# Editing a minibinder against a Cryomyces minteri protein

We start with an 85-residue minibinder built largely of strands. Its target is an AA1-like domain-containing protein from Cryomyces minteri, possibly just one domain of it.

Target sequence: MRLAALASSTLFTLATAAPVLEKRFVEETPWHLTKFFAFTAAPGPDGVSAISFHFCDTNAGIEVETECSRTLPPGSGRSPVDPDTYYPCKNATVRFQFKGCREELQGFFQARRVGPPGLDVVTAFGSANTTLQIVESDAGTKAWSKSIDVPITALIA

Starting binder: EVELRATNARKSESPDRTEWIYDLEPGLRLIVVARRPAKPGEPVPGSVFVKRPNRLRMYQVEVRFNRDGSVTLTRGDQKVIVRHP

Every structure and every effect on binding here comes from computer prediction, and none is measured.

The binder lays its strands mostly against target loops. Its R17, R35 and S47 meet the target's A60 to E63 stretch, its F49 and L56 rest on target V122 and L155, and its Y59, V61 and V80 gather around target F25. This design is our first lead.

## 1. R35Y

Binder R35, in strand 4, forms a salt bridge with target E63. With tyrosine there, the binder is predicted to bind far less readily. No reliable pose emerges, so we cannot read new contacts, but losing the charge pair is a plausible cause. We keep arginine.

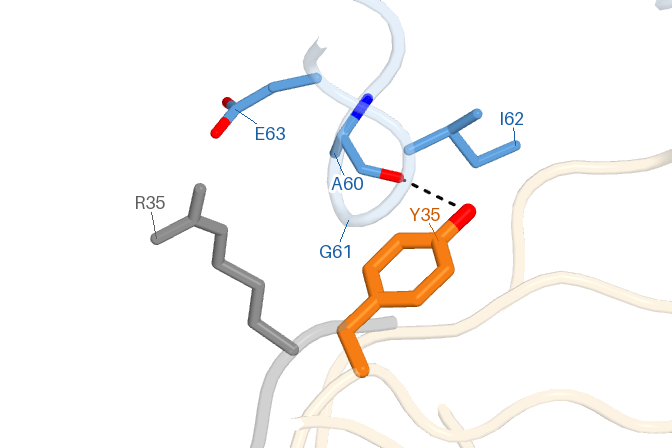
R35Y near target A60 to E63, with the old side chain gray, the new one orange and target residues blue. Dashes in these pictures mark polar contacts in a single prediction; some don't hold up in repeat predictions, and the text doesn't count them.

## 2. E19H

Binder E19, in strand 3, lies against target G118 and hydrogen-bonds to its backbone. Histidine may make the binder more potent, the prediction says, and this variant becomes the current lead. H19 holds no stable contact, the pose moves, and binder Q60 loses a hydrogen bond to target N59. The contacts don't explain the gain; perhaps an acid suits this largely nonpolar loop poorly.

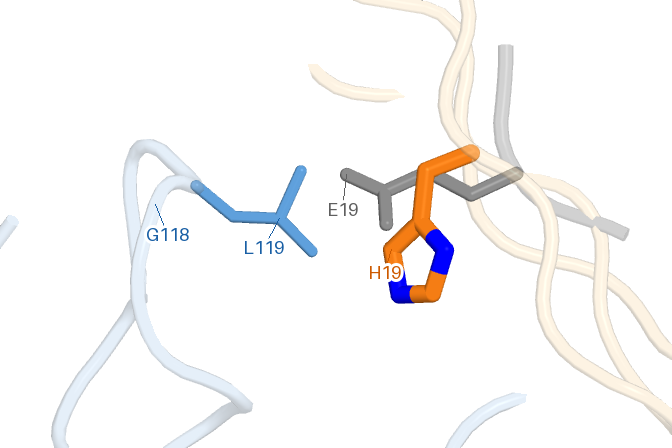
E19H beside target G118 and L119.

## 3. S12A

Binder S12, in strand 2, has no lasting target contact. If it becomes alanine, the binder is expected to bind about equally well. A12 only grazes target P116 and L119, suggesting a peripheral position. The pose adjusts and adds contacts elsewhere, but the current lead stays.

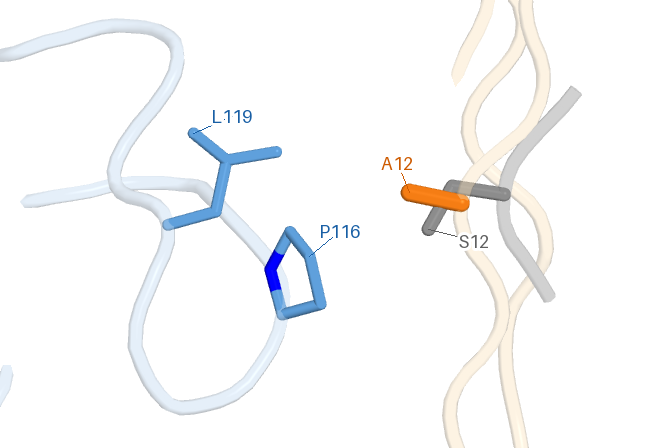
S12A near target P116 and L119.

## 4. R17L and R57A

Binder R17 pairs with target E63, rests on I62 and hydrogen-bonds to the G61 and E63 backbone. Binder R57 just brushes target L155. Together, the edits are predicted to be detrimental, and we keep neither. In a shifted pose, L17 merely skims target G61, and A57 skims F25 and L155. Leucine cannot replace arginine's polar bonds, the likelier cause, though the edits are not tested separately.

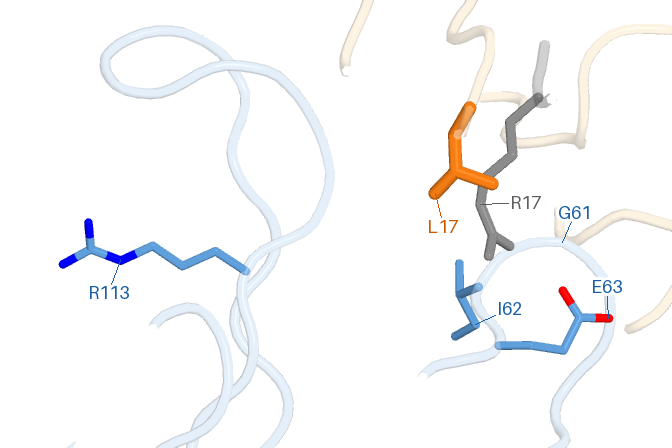
R17L among target G61, I62, E63 and R113.

## 5. P26W

Binder P26 sits in a loop, without a stable target contact. The P26W variant's predicted affinity is roughly maintained, so we stay with the current lead. The pose moves, pressing binder R17 and R35 against target E63, but tryptophan finds no lasting partner. Bulk apparently adds little here.

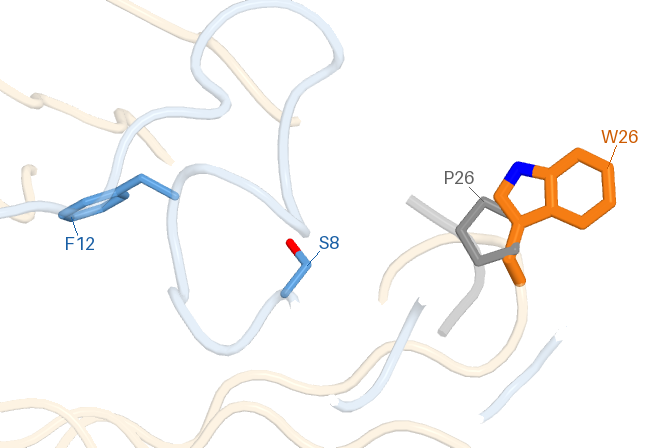
P26W with target S8 and F12.

## 6. S47I

Binder S47, in strand 5, hydrogen-bonds to the backbone of target A60, including through its own backbone. Isoleucine here disfavors predicted binding, and serine stays. I47 leans on target I62, but the pose shifts and the A60 bonds vanish. A bulky, branched side chain probably prevents the close approach they need.

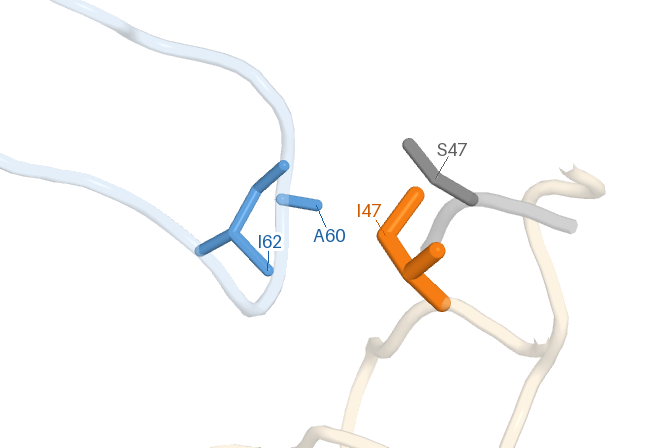
S47I beside target A60 and I62.

## 7. T18V

Binder T18, in strand 3, has no persistent target contact. Given valine, the binder is predicted to bind more readily, making this the current lead. V18 finds no partner either, although binder Q60 gains a hydrogen bond to the target's E27 backbone. The effect looks indirect: valine suits strands and may steady this one.

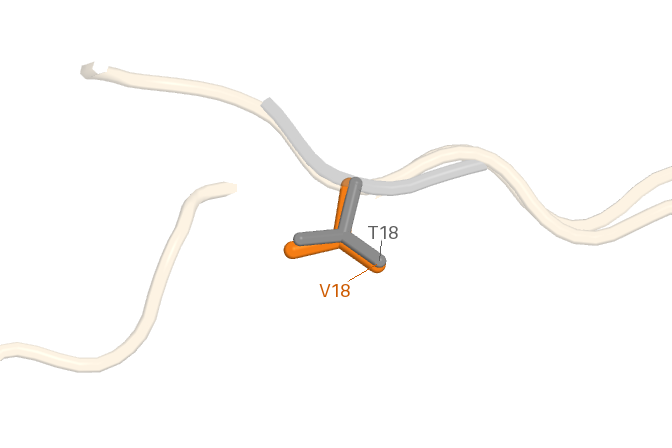
T18V, with the old binder laid onto the new pose and no target residue close enough to draw.

## 8. R75S

Binder R75, in strand 7, rests on target E27 and forms a salt bridge with it. By prediction, serine may render the binder more potent than the current lead, and we carry it forward. S75 sits against target F25 and hydrogen-bonds to the V26 backbone. The pose shifts, gaining contacts at target A60, V114 and G115 while losing some at I62 and L119. A short side chain may let the target loop settle closer, outweighing the salt bridge.

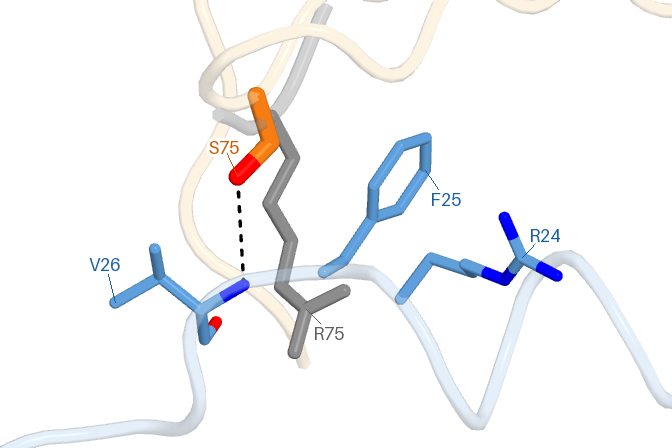
R75S by target R24, F25 and V26, with the old binder laid onto the new pose.

## 9. V48L

Binder V48, in strand 5, lies against target F25. If it becomes leucine, the binder is expected to bind worse, so we retain valine. L48 still touches F25, but neighboring contacts rearrange: a few form, while binder M58 leaves target L155 and binder Q60 loses its bond to the E27 backbone. The longer side chain may crowd a snug site.

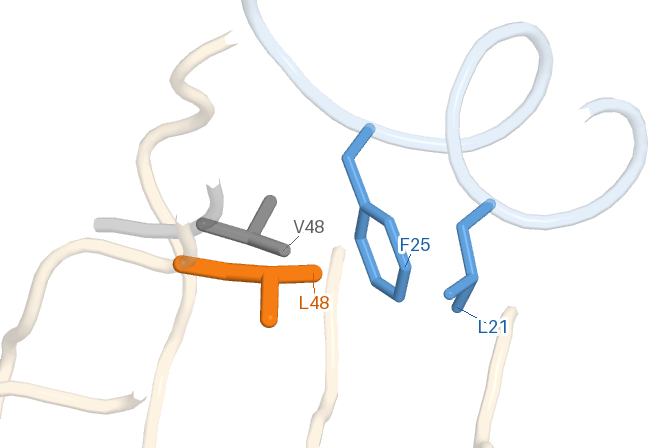
V48L next to target L21 and F25.

## 10. L4A

Binder L4, in strand 1, rests on target A17. Shortening it to alanine is predicted to harm binding, and we discard the edit. A4 hardly reaches A17, and contacts elsewhere slip, including binder V48 on target F25. Leucine's bulk probably supports this edge of the interface.

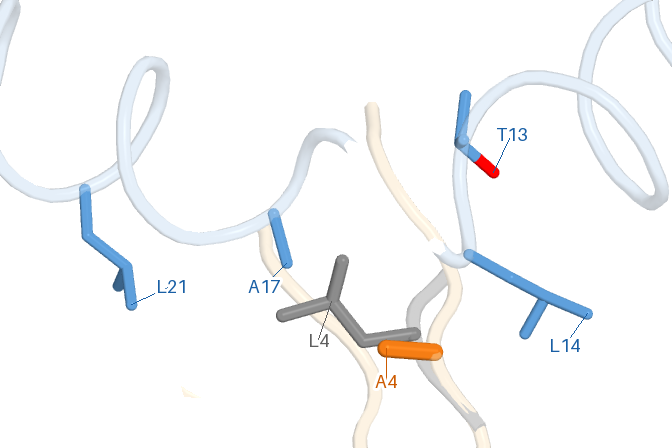
L4A near target T13, L14, A17 and L21.

## 11. F49Y

Binder F49, in strand 5, nestles against target V114, V122 and L155. The F49Y variant's computed affinity decreases, leaving the current lead in place. Y49 keeps only V122, and binder R17 loses its salt bridge to target E63. The added hydroxyl probably fits this hydrophobic patch poorly.

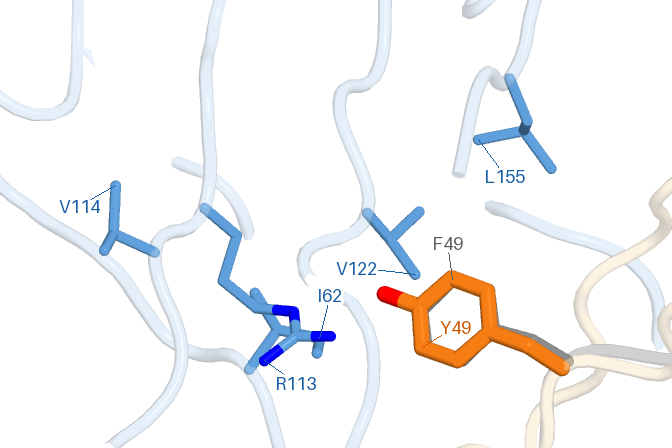
F49Y among target I62, R113, V114, V122 and L155.

## 12. F49V

Now valine replaces the same binder ring on target V114, V122 and L155. This edit strongly disfavors predicted binding, and phenylalanine stays. V49 holds none of those contacts, and binder L56 loses target A157. Taken with tyrosine, this suggests that the patch needs both reach and a nonpolar tip.

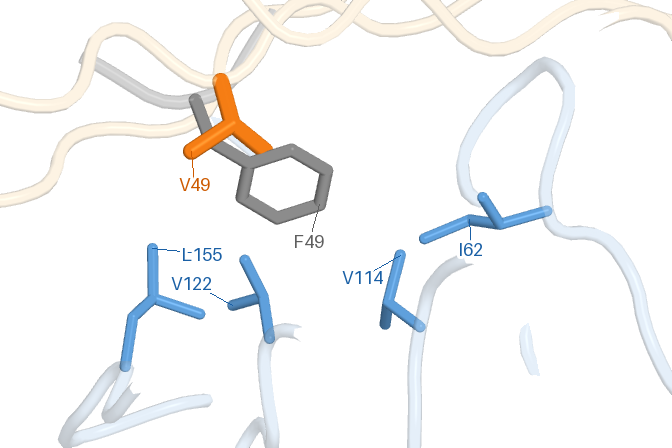
F49V facing target I62, V114, V122 and L155.

## 13. H19Q and Q60N

Binder H19 now rests on target G115 and P116. Binder Q60, in strand 6, touches target V26, N59 and A60 and bonds to the V26, E27 and A60 backbone. With both edits, the binder is predicted to bind more readily, and the pair enters the current lead.

Q19 lies on target L119 and V121, while binder I21 and I31 gain V121 and V122, and contacts with V114 disappear. N60 gives up the E27 bond, keeps the others and adds one to target N59. Either the repacking or the shorter amide could be responsible; we cannot separate them.

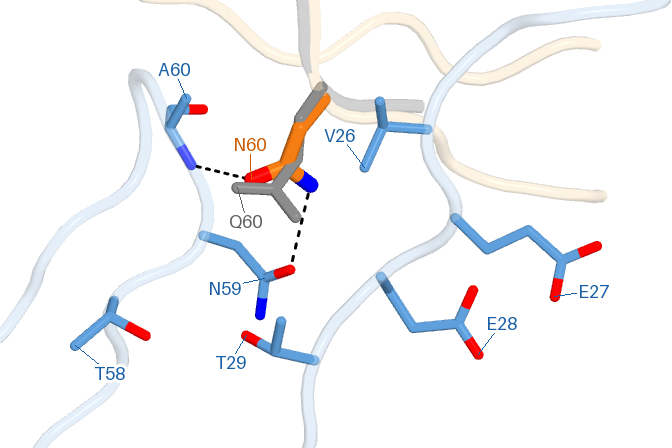
Q60N amid target V26 to T29 and T58 to A60.

## 14. E13I and V50R

Binder E13 grazes target L119, and binder V50 rests on target E22. Prediction suggests these edits make the binder far less potent, so neither is kept. There is no dependable pose to inspect. Arginine might seem a natural partner for E22, yet it may be too long for valine's space. E13I could equally be responsible.

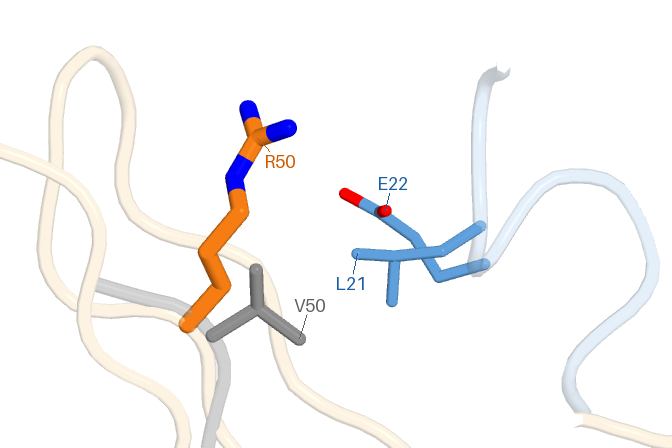
V50R near target L21 and E22, with the variant laid onto the earlier design's pose.

## 15. R55Q

Binder R55, initially paired with target E22, now only brushes it. If it becomes glutamine, the binder is expected to bind about as well, and the current lead stands. Q55 makes no lasting contact. Little seems lost, perhaps because binder R52 already pairs with E22.

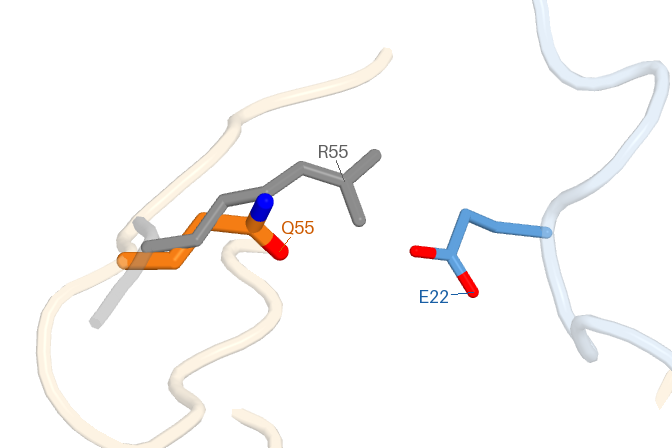
R55Q near target E22.

## 16. Y59V

Binder Y59, in strand 6, spans target E22, F25, V26 and E27. Valine here is predicted to be severely detrimental, and we keep tyrosine. V59 retains only F25, binder V48 loses that ring, and binder S75 loses its bonds to the target's R24 and V26 backbone. Tyrosine's broad ring probably holds this loop in place for its neighbors.

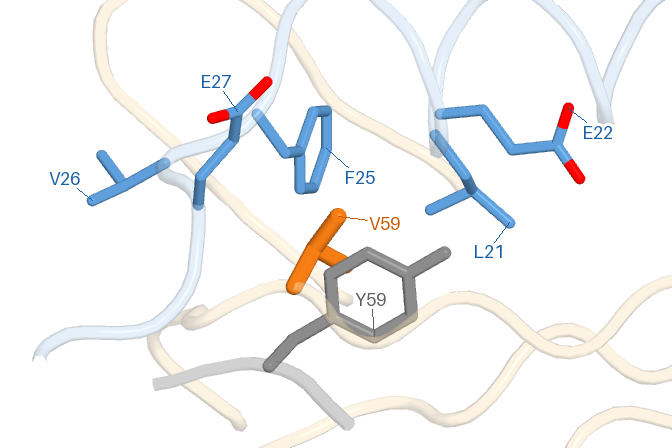
Y59V against target L21, E22, F25, V26 and E27.

## What this target wants

The best design overall is variant 13, carrying T18V, E19Q, Q60N and R75S relative to the start. It is predicted to bind far better, through a confidently modelled interface.

Final binder: EVELRATNARKSESPDRVQWIYDLEPGLRLIVVARRPAKPGEPVPGSVFVKRPNRLRMYNVEVRFNRDGSVTLTSGDQKVIVRHP

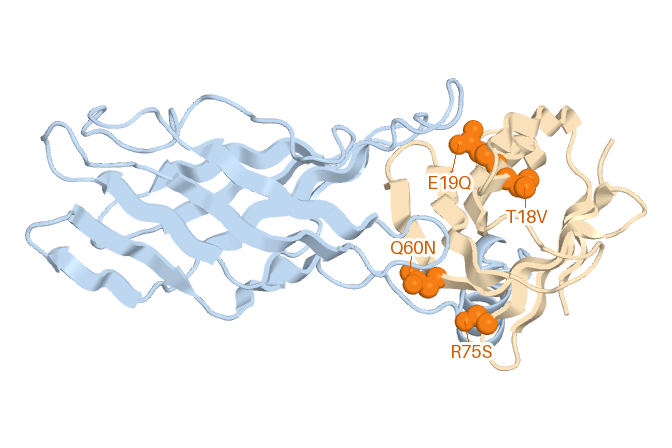
The final complex, with the target pale blue, the binder pale orange and side chains that differ from the start as orange spheres.

Around target F25, the predictions favor a broad aromatic ring at binder position 59, compact valine at 48 and small, polar serine at 75. Against target V122 and L155, they favor phenylalanine at 49, with leucine at 4 supporting the edge near target L21.

Along the target's A60 to E63 loop, they favor arginine at binder 35, probably also at 17, and serine at 47 for close backbone bonding. Strand-friendly valine suits 18, and neutral amides at 19 and 60 are favored as a pair. The edits tried at 12, 26 and 55 matter little.

The predictions argue against shrinking binder 4, 49 or 59, enlarging 47 or 48, adding a hydroxyl at 49, combining E13I with V50R, or removing the arginines facing target E63. Salt bridges need judging individually: those at target E63 appear valuable, while the one at E27 can give way to backbone hydrogen bonds.